# Mutating an antibody against a DUF4326 domain-containing protein

The surface covered by this antibody combined loops bearing proline, valine and aromatic side chains with helices that presented acidic and other polar groups. It belonged to a DUF4326 domain-containing protein from a Chthoniobacterales bacterium.

Target sequence: MAKPKRIKRSRARGWKLPENAIYVGRPSVWGNPYVAGSQLMNGETLSAEKAVELYEQHLRDNFSERDIGHCLRGKDLACWCELDEPCHADVLLRIANSPPR

Starting antibody variable domains: VH: DVQLQESGPSLVKPSQTLSLTCSVTGDSITSRGWSWIRKFPGNRLEYMGYVLSSGFTGYNPSLKSRISITRDTSKNQYYLDLNSVTTEDTATYYCANVLKGYWGQGTLVTVSA VL: DIVLTQSPATLSVTPGNSVSLSCRASQSISNYLHWYQQKSHESPRLLIKFGKILESGIPSRFSGSGSGTDFTLSINSVETEDFGMYFCQQPIQTLSTFGGGTKLEIK

This is the structural model for those sequences.
């Protein structure tokens, strides 16, 4: 069976989400509320890497791994991020498809 | 056990600011996100907004120009300010973490001349 | 805007009988539906997550079913402590919405 993967959503006319995919960007509950490029409390600009790190903490604070797996296991995850950029969908893929504890 | 308790005035005059406090015990307010929800007469519930563990906020667009959610981490409290209230803002206000199912007891705020 | 429509608005039942409460979404929300109970002067109590997952500490007489747009909360053999309001909520969006509620009352 093919492993679940990230998909980049497209604005191209006629593009649609594949049947085995879930959109995980905003305003979905799976969207990352931490926006790369925004200012941190200390004045530093939020990097894409740090935004993903904060997203992982957000997930752990608000969902159990069982709930994440129940919703997302085995699904491709779509967002607007470039496939070669850090993305919150990578966190979701890892957690949703990890063996249960 | 996590417990949430709302406090503030029960009566507010139109055009004033409604200000409420949520006191959280059994958890640090920086460990997760917290929200404000209100229940109108007739039992309609409205999600008003949230503050995340990082301090980032998000607001219901219907309230965006009037709502502010803040917190004081040293007191383990977070706050609702709703500006320019009208009688249509009369409701029971709850602090909550809806994703975890944590809710306060609710406080009725009446907006009346 | 995802609208949740609960029916009936009021449901009268004799203790010991079973009931079902309906929640219909204006668009598909997959399995993203939570059920709450709220008794007078109490906070809402989470009963069911994601359409069918019973929350810890909730009696097994409560169950949830459905997906997509049509969801049902079932109470097998209603007890006197079960009377009150029941709300559905969609958690598929961060700024979620709630149904209008069903009042469960003694017949």
């Amino acid at each position: 069976m093919a492993k679940p993967k990230r998909i980049k959503r497209s604005r191209a006319r006629g593009w649609k989400l594949p049947e085995n995919a879930i959109y995980v960007g905003r305003p979905s509950v799976w969207g990352n509320p931490y926006v790369a490029g925004s200012q941190l409390m200390n004045g530093e600009t939020l990097s894409a890497e740090k935004a993903v790190e904060l997203y992982e903490q957000h997930l752990r604070d608000n969902f159990s791994e069982r709930d994440i797996g129940h919703c997302l296991r085995g699904k491709d995850l779509a967002c607007w991020c470039e496939l070669d950029e850090p993305c919150h969908a990578d966190v979701l893929l890892r957690i949703a498809n990890s063996p249960p504890r | 056990d996590v417990q949430l308790q709302e406090s503030g005035p029960s009566l507010v005059k139109p055009s004033q600011t409604l200000s409420l406090t949520c006191s959280v015990t059994g958890d640090s307010i920086t460990s997760r996100g917290w929200s404000w929800i209100r229940k109108f007469p007739g039992n309609r519930l409205e999600y008003m907004g949230y503050v995340l563990s990082s301090g980032f906020t998000g607001y219901n667009p219907s309230l965006k120009s009037r709502i502010s959610i803040t917190r004081d981490t040293s007191k383990n409290q977070y706050y609702l300010d709703l500006n320019s209230v009208t009688t249509e803002d009369t409701a029971t206000y709850y602090c909550a973490n809806v994703l975890k199912g944590y809710w306060g007891q609710g406080t009725l705020v009446t907006v009346s001349a | 805007d995802i609208v949740l429509t609960q029916s009936p608005a009021t449901l009268s039942v004799t203790p010991g009988n079973s009931v079902s409460l309906s929640c219909r979404a204006s668009q598909s929300i997959s399995n993203y539906l939570h059920w709450y109970q709220q008794k007078s002067h109490e906070s809402p109590r989470l009963l069911i997550k994601f359409g069918k997952i019973l929350e810890s500490g909730i009696p097994s007489r409560f169950s949830g079913s459905g997906s997509g747009t049509d969801f049902t909360l079932s109470i097998n053999s209603v007890e006197t402590e079960d009377f009150g309001m029941y709300f559905c909520q969609q958690p598929i969006q961060t700024l979620s919405t709630f149904g209008g509620g069903t009042k469960l009352e003694i017949k």

All structures and binding effects described here were predicted by computation, and none was measured. Residues are numbered sequentially along each chain, without an antibody numbering scheme.

In the starting model, the heavy chain met target P33, Y34 and D61 to F63, while the light chain covered target P27, V29, W30, D67, H70 and C71. Each mutant was built from, and compared with, the best design so far, called the template.

## Heavy-chain L to Y at position 99

Heavy-chain L99, in CDR-H3, rested against target N62 and F63. Modeling suggested that, upon mutation to Y, the antibody retained about the same affinity.

Tyrosine kept both contacts and also reached target V29. The site apparently had room for a ring but offered little reward for it, so the template kept leucine.

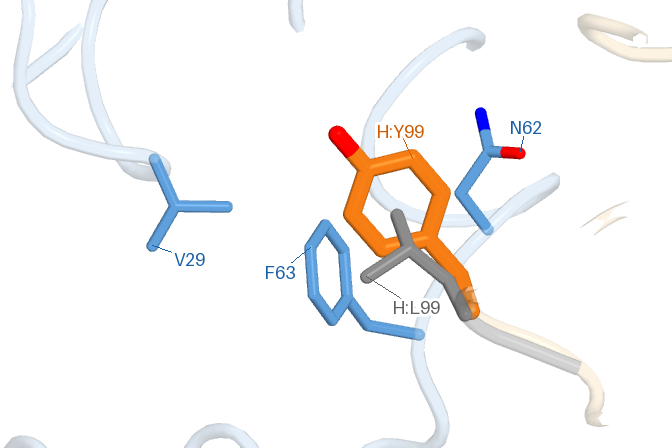
Heavy-chain L to Y at position 99, with the old side chain gray, the new one orange, and target V29, N62 and F63 blue. The close-ups each come from a single predicted structure, whose polar contacts are dashed; only those that persist from model to model count as bonds in the text.

## Light-chain I to M at position 92

Light-chain I92, in CDR-L3, shared a backbone-to-backbone hydrogen bond with target V29. With M introduced, the predicted verdict for binding was impairment.

The mutant could not be placed reliably on the target and was dropped. Methionine can make the same backbone bond, so the branched shape of isoleucine may have mattered.

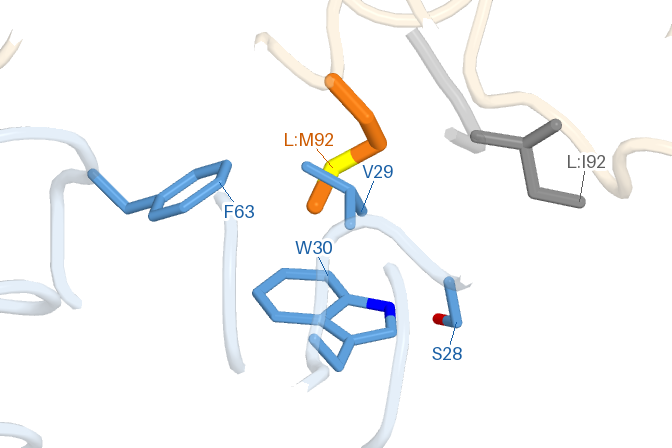
Light-chain I to M at position 92, overlaid on the template's pose, with target S28, V29, W30 and F63.

## Light-chain Q to L at position 93

Light-chain Q93, in CDR-L3, only grazed target P27, S28 and V29. With L in its place, binding was expected to be better, and this mutant became the template.

Leucine itself merely brushed target G31 and P33, but the surrounding interface shifted. Light-chain F50 gained packing against target W30 and F63, and light-chain P91 against target V29. Meanwhile, light-chain N31 and I92 lost their hydrogen bonds to target H70 and V29, respectively, and light-chain Y32 lost contact with target C71. The benefit was plausibly indirect, arising from a better fit of neighboring nonpolar groups.

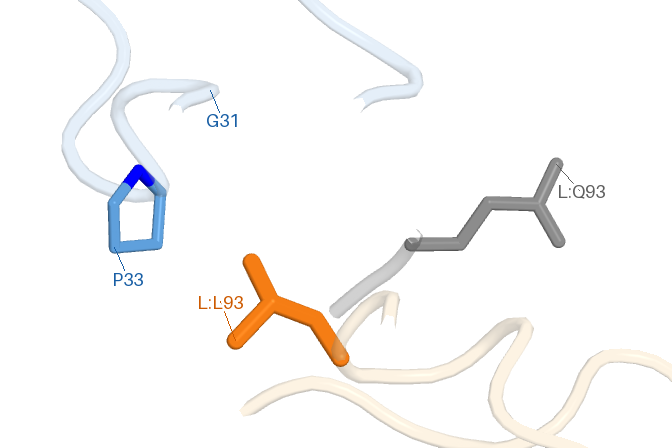
Light-chain Q to L at position 93, with the earlier antibody overlaid on the new pose, beside target G31 and P33.

## Heavy-chain F to L at position 56

Heavy-chain F56, in CDR-H2, lay against target Y34, L40 and L46. Modeling suggested that, upon mutation to L, the antibody lost much of its affinity.

No dependable pose emerged, and phenylalanine stayed. Leucine is also hydrophobic, which suggested that this patch needed the reach or flat face of an aromatic ring as well.

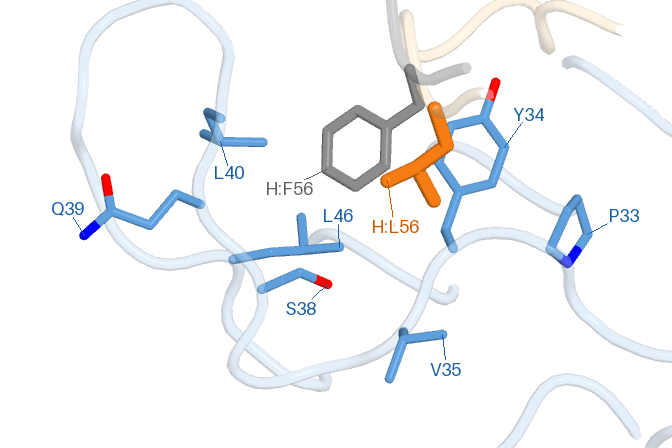
Heavy-chain F to L at position 56, overlaid on the template's pose, with target residues including Y34, L40 and L46.

## Heavy-chain L to G at position 52

Heavy-chain L52, also in CDR-H2, covered target P33 and Y34. When G was introduced, the computed verdict was severe impairment of binding.

The mutant's placement was uncertain, and it was set aside. Glycine has no side chain to cover those two rings, and its flexibility may also have loosened the antibody loop.

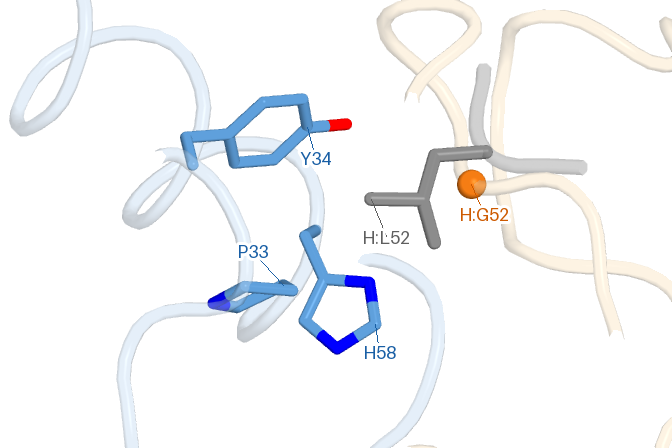
Heavy-chain L to G at position 52, overlaid on the template's pose, with target P33, Y34 and H58.

## Heavy-chain S to G at position 31

Heavy-chain S31, in CDR-H1, made only glancing contact with target D61. With G there, binding was predicted to be comparable.

Glycine made the same faint contact, so the serine hydroxyl probably contributed little. The template was unchanged.

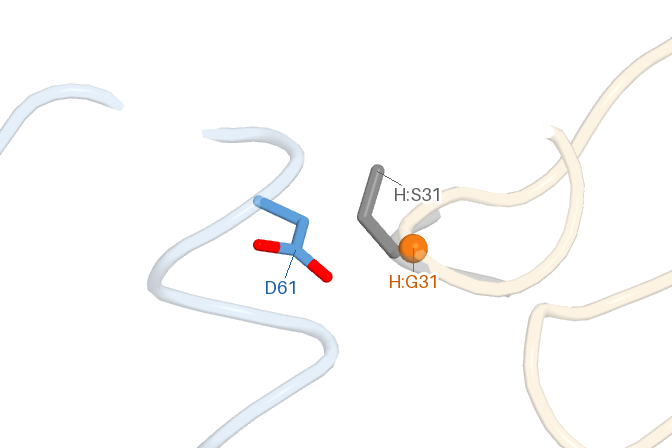
Heavy-chain S to G at position 31, beside target D61.

## Light-chain S to R at position 30

Light-chain S30, in CDR-L1, had no consistent contact with the target. Modeling suggested that, upon mutation to R, the antibody gained affinity, and the mutation joined light-chain L93 in the template.

Arginine reached target I22, on a strand, and packed against it. It also came near the positive charge of target K75. The gain therefore seemed to come from the side chain's length, with the added packing outweighing any repulsion.

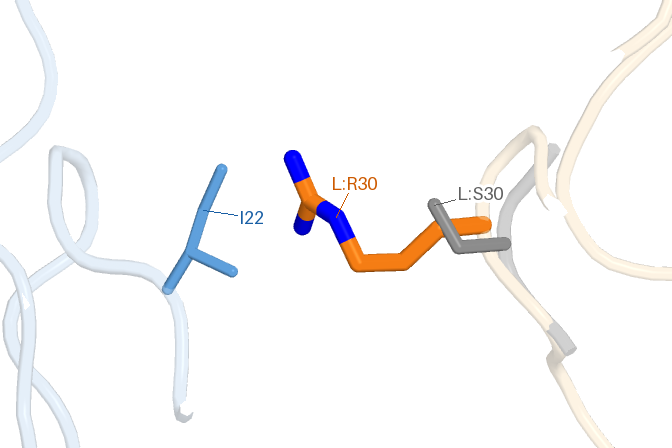
Light-chain S to R at position 30, beside target I22.

## Heavy-chain L to N at position 99

Heavy-chain L99 still contacted target N62 and F63. With N introduced, the predicted verdict was a large impairment of binding, and leucine was retained.

Asparagine kept target N62 but lost F63. Light-chain contacts were reshuffled too: among other changes, light-chain I92 regained its backbone bond to target V29, while light-chain P91 stopped packing there. Since tyrosine had been tolerated, the likely problem was a small polar amide that could not cover the target's phenylalanine.

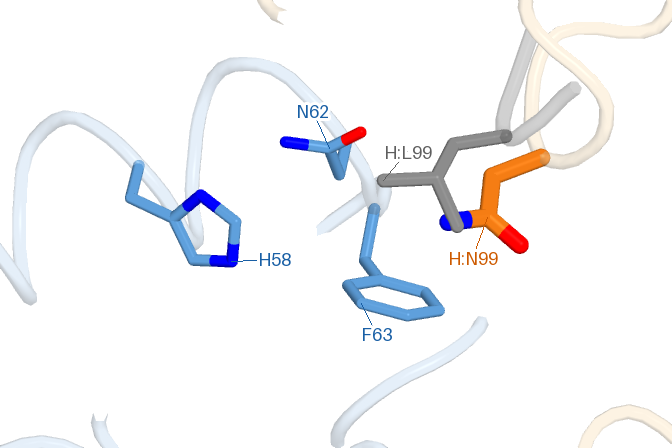
Heavy-chain L to N at position 99, with target H58, N62 and F63.

## Heavy-chain G to L at position 33

Heavy-chain G33, in CDR-H1, scarcely reached target N62. With L in its place, binding was expected to be better, and this mutant became the template.

Leucine packed against target H58, and its backbone formed a hydrogen bond to target N62, although heavy-chain F56 lost contact with target L46. The new side chain probably filled unused space beside the target helix.

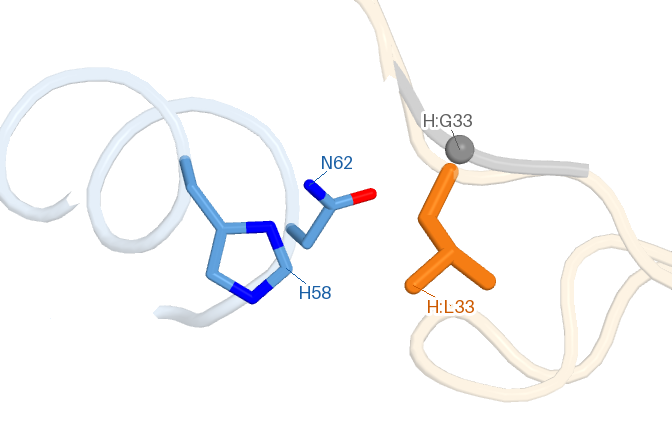
Heavy-chain G to L at position 33, with target H58 and N62.

## Heavy-chain L to F at position 99

In the new template, heavy-chain L99 again sat against target N62 and F63. Modeling suggested that, upon mutation to F, the antibody retained its affinity.

Phenylalanine preserved both contacts and was not adopted. Taken with the tyrosine and asparagine mutants, this implied that the position needed ample nonpolar surface, whether aliphatic or aromatic.

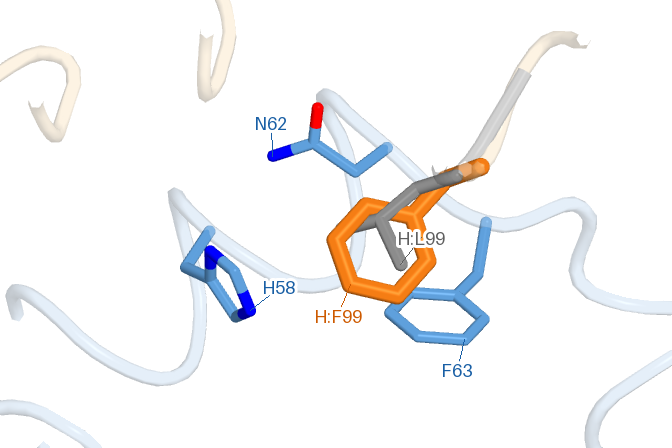
Heavy-chain L to F at position 99, with target H58, N62 and F63.

## Heavy-chain R to E at position 32

Heavy-chain R32, in CDR-H1, donated a hydrogen bond to the backbone of target D61. When E was introduced, the computed verdict for binding was severe impairment, so arginine stayed.

Glutamate only skimmed target N62. Heavy-chain L33 lost its backbone bond to that residue, and heavy-chain S54 lost its hold on target Y34. A negatively charged carboxylate cannot replace arginine as a donor, and it may also have been repelled by the acidic helix.

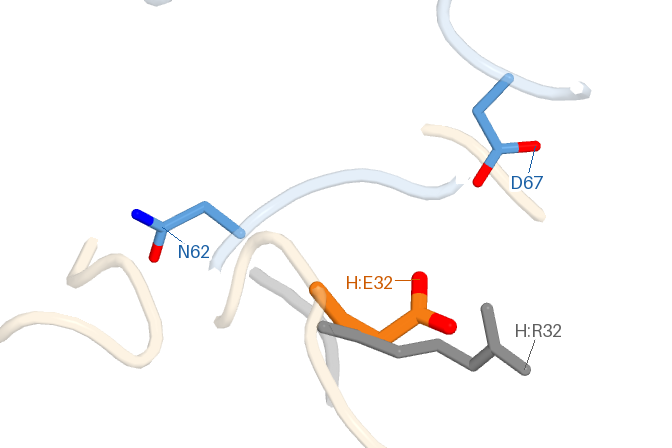
Heavy-chain R to E at position 32, with the template overlaid on the new pose, beside target N62 and D67.

## Heavy-chain S to T at position 53

Heavy-chain S53, in CDR-H2, lightly touched target Y34. With T there, binding was predicted to be comparable.

Threonine grazed target Y34 and D61, and heavy-chain F56 regained target L46. The extra methyl group apparently buried too little surface to matter, and the template kept serine.

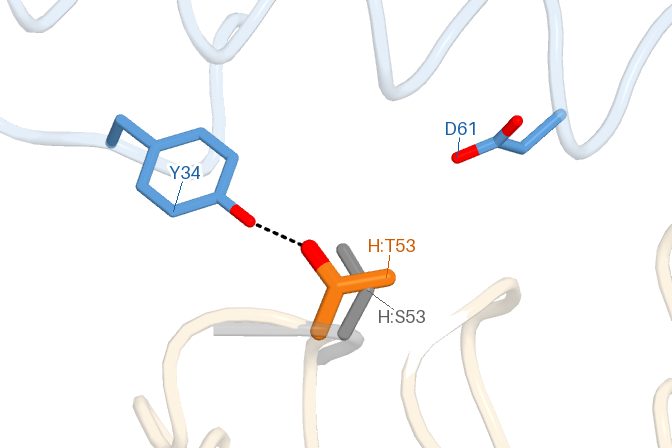
Heavy-chain S to T at position 53, with target Y34 and D61.

## Heavy-chain S to E at position 54

Heavy-chain S54, in CDR-H2, packed against target Y34 and hydrogen-bonded to it. Modeling suggested that, upon mutation to E, affinity stayed about the same.

Glutamate leaned on target L54 instead. The backbone of heavy-chain S53 now bonded to target Y34, and heavy-chain F56 reached target L46. These gains may have offset the lost contacts, and the template was unchanged.

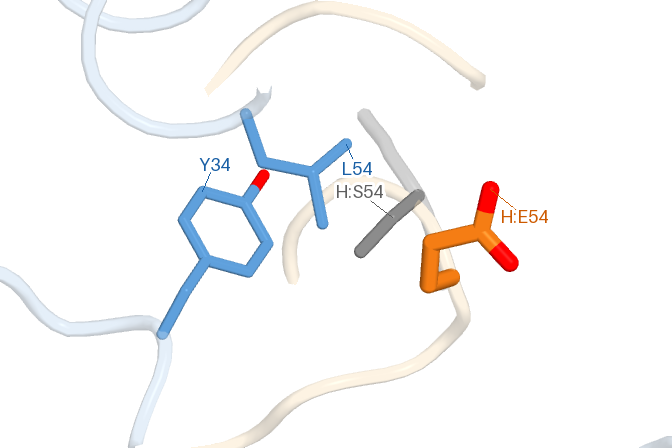
Heavy-chain S to E at position 54, with target Y34 and L54.

## Heavy-chain S to W at position 54

Heavy-chain S54, still paired with target Y34, was next replaced by the much larger W. The predicted verdict for binding was essentially no change.

Tryptophan lay against target L40 and L54. Heavy-chain S53 took over packing and hydrogen bonding to target Y34, and heavy-chain F56 again reached target L46. The position seemed able to trade one set of contacts for another without net benefit, so serine remained.

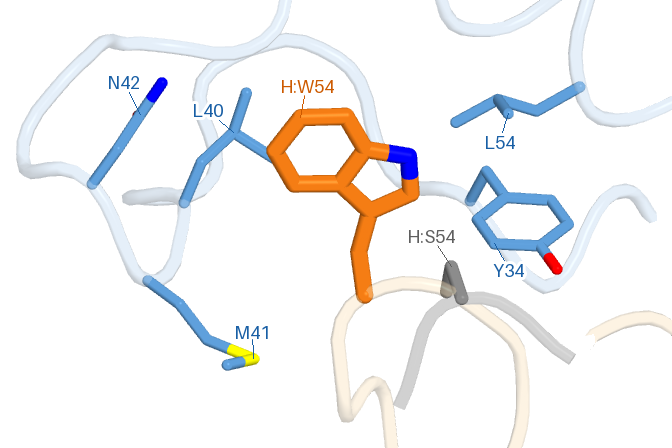
Heavy-chain S to W at position 54, with target Y34, L40, M41, N42 and L54.

## Light-chain I to E at position 92

Light-chain I92 by now nestled against target P27, S28 and V29. With E in its place, binding was expected to be far poorer, and the mutant was discarded.

Glutamate kept target P27 and S28 but lost V29. Light-chain L93 gained target P33, yet light-chain P91, light-chain L95 and heavy-chain L33 lost their packing on target V29, P27 and H58, respectively. Charge probably suited this largely nonpolar loop poorly, and the methionine result suggested that shape counted too.

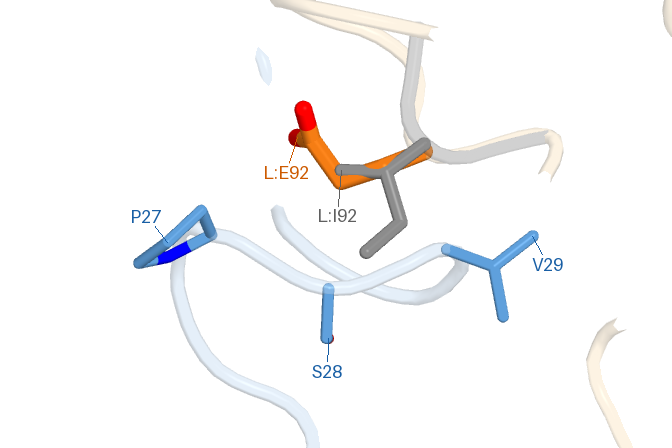
Light-chain I to E at position 92, with target P27, S28 and V29.

## Heavy-chain R to Q at position 32

Heavy-chain R32 still bonded to the backbone of target D61. Modeling suggested that, upon mutation to Q, the antibody lost a great deal of affinity.

No reliable pose was found, and arginine was kept. Because glutamine is neutral, repulsion alone could not explain both mutants at this position. Arginine's reach, positive charge or hydrogen-bonding geometry was probably needed.

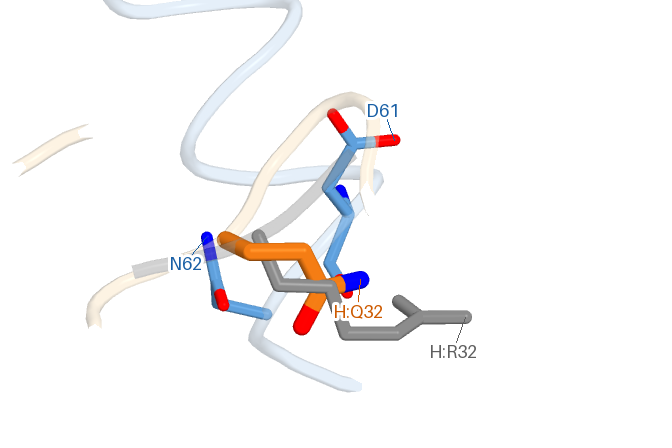
Heavy-chain R to Q at position 32, overlaid on the template's pose, with target D61 and N62.

## The resulting antibody and the target's preferences

The best design carried light-chain Q to L at position 93, light-chain S to R at position 30 and heavy-chain G to L at position 33. It was predicted to bind far better than the starting antibody, with a confidently modeled interface.

Final sequences: VH: DVQLQESGPSLVKPSQTLSLTCSVTGDSITSRLWSWIRKFPGNRLEYMGYVLSSGFTGYNPSLKSRISITRDTSKNQYYLDLNSVTTEDTATYYCANVLKGYWGQGTLVTVSA VL: DIVLTQSPATLSVTPGNSVSLSCRASQSIRNYLHWYQQKSHESPRLLIKFGKILESGIPSRFSGSGSGTDFTLSINSVETEDFGMYFCQQPILTLSTFGGGTKLEIK

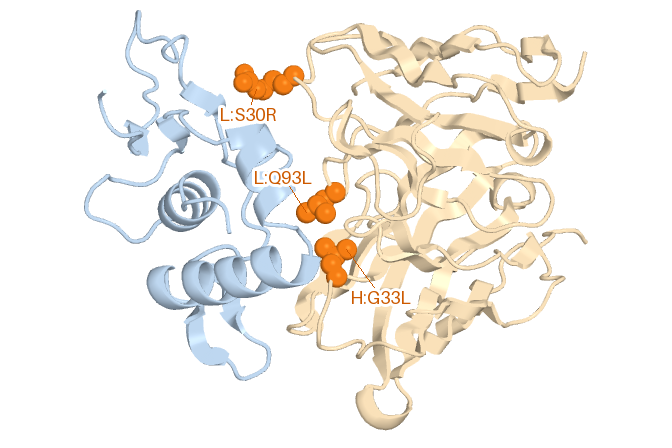
The whole final complex, with the target pale blue, the antibody pale orange and the side chains that differ from the start as orange spheres.

In the heavy chain, the predictions favored R32 against the backbone of target D61, leucine at position 33 against target H58, and leucine or an aromatic residue at position 99 over target N62 and F63. Around target Y34, they favored heavy-chain L52 and the ring of heavy-chain F56. Heavy-chain positions 31, 53 and 54 accepted the mutations tried without clear gain.

In the light chain, they favored branched, nonpolar I92 on the target loop from P27 to V29, leucine at position 93, and a long arginine at position 30 reaching target I22. Light-chain Y32 and F50 covered target W30 and C71, and light-chain K49 formed a salt bridge with target D67, although these positions were never varied.

The changes to avoid, according to the predictions, were shrinking heavy-chain L52 or F56, putting a small polar residue at heavy-chain position 99, replacing heavy-chain R32 with a shorter acidic or neutral side chain, and exchanging light-chain I92 for a flexible or charged one.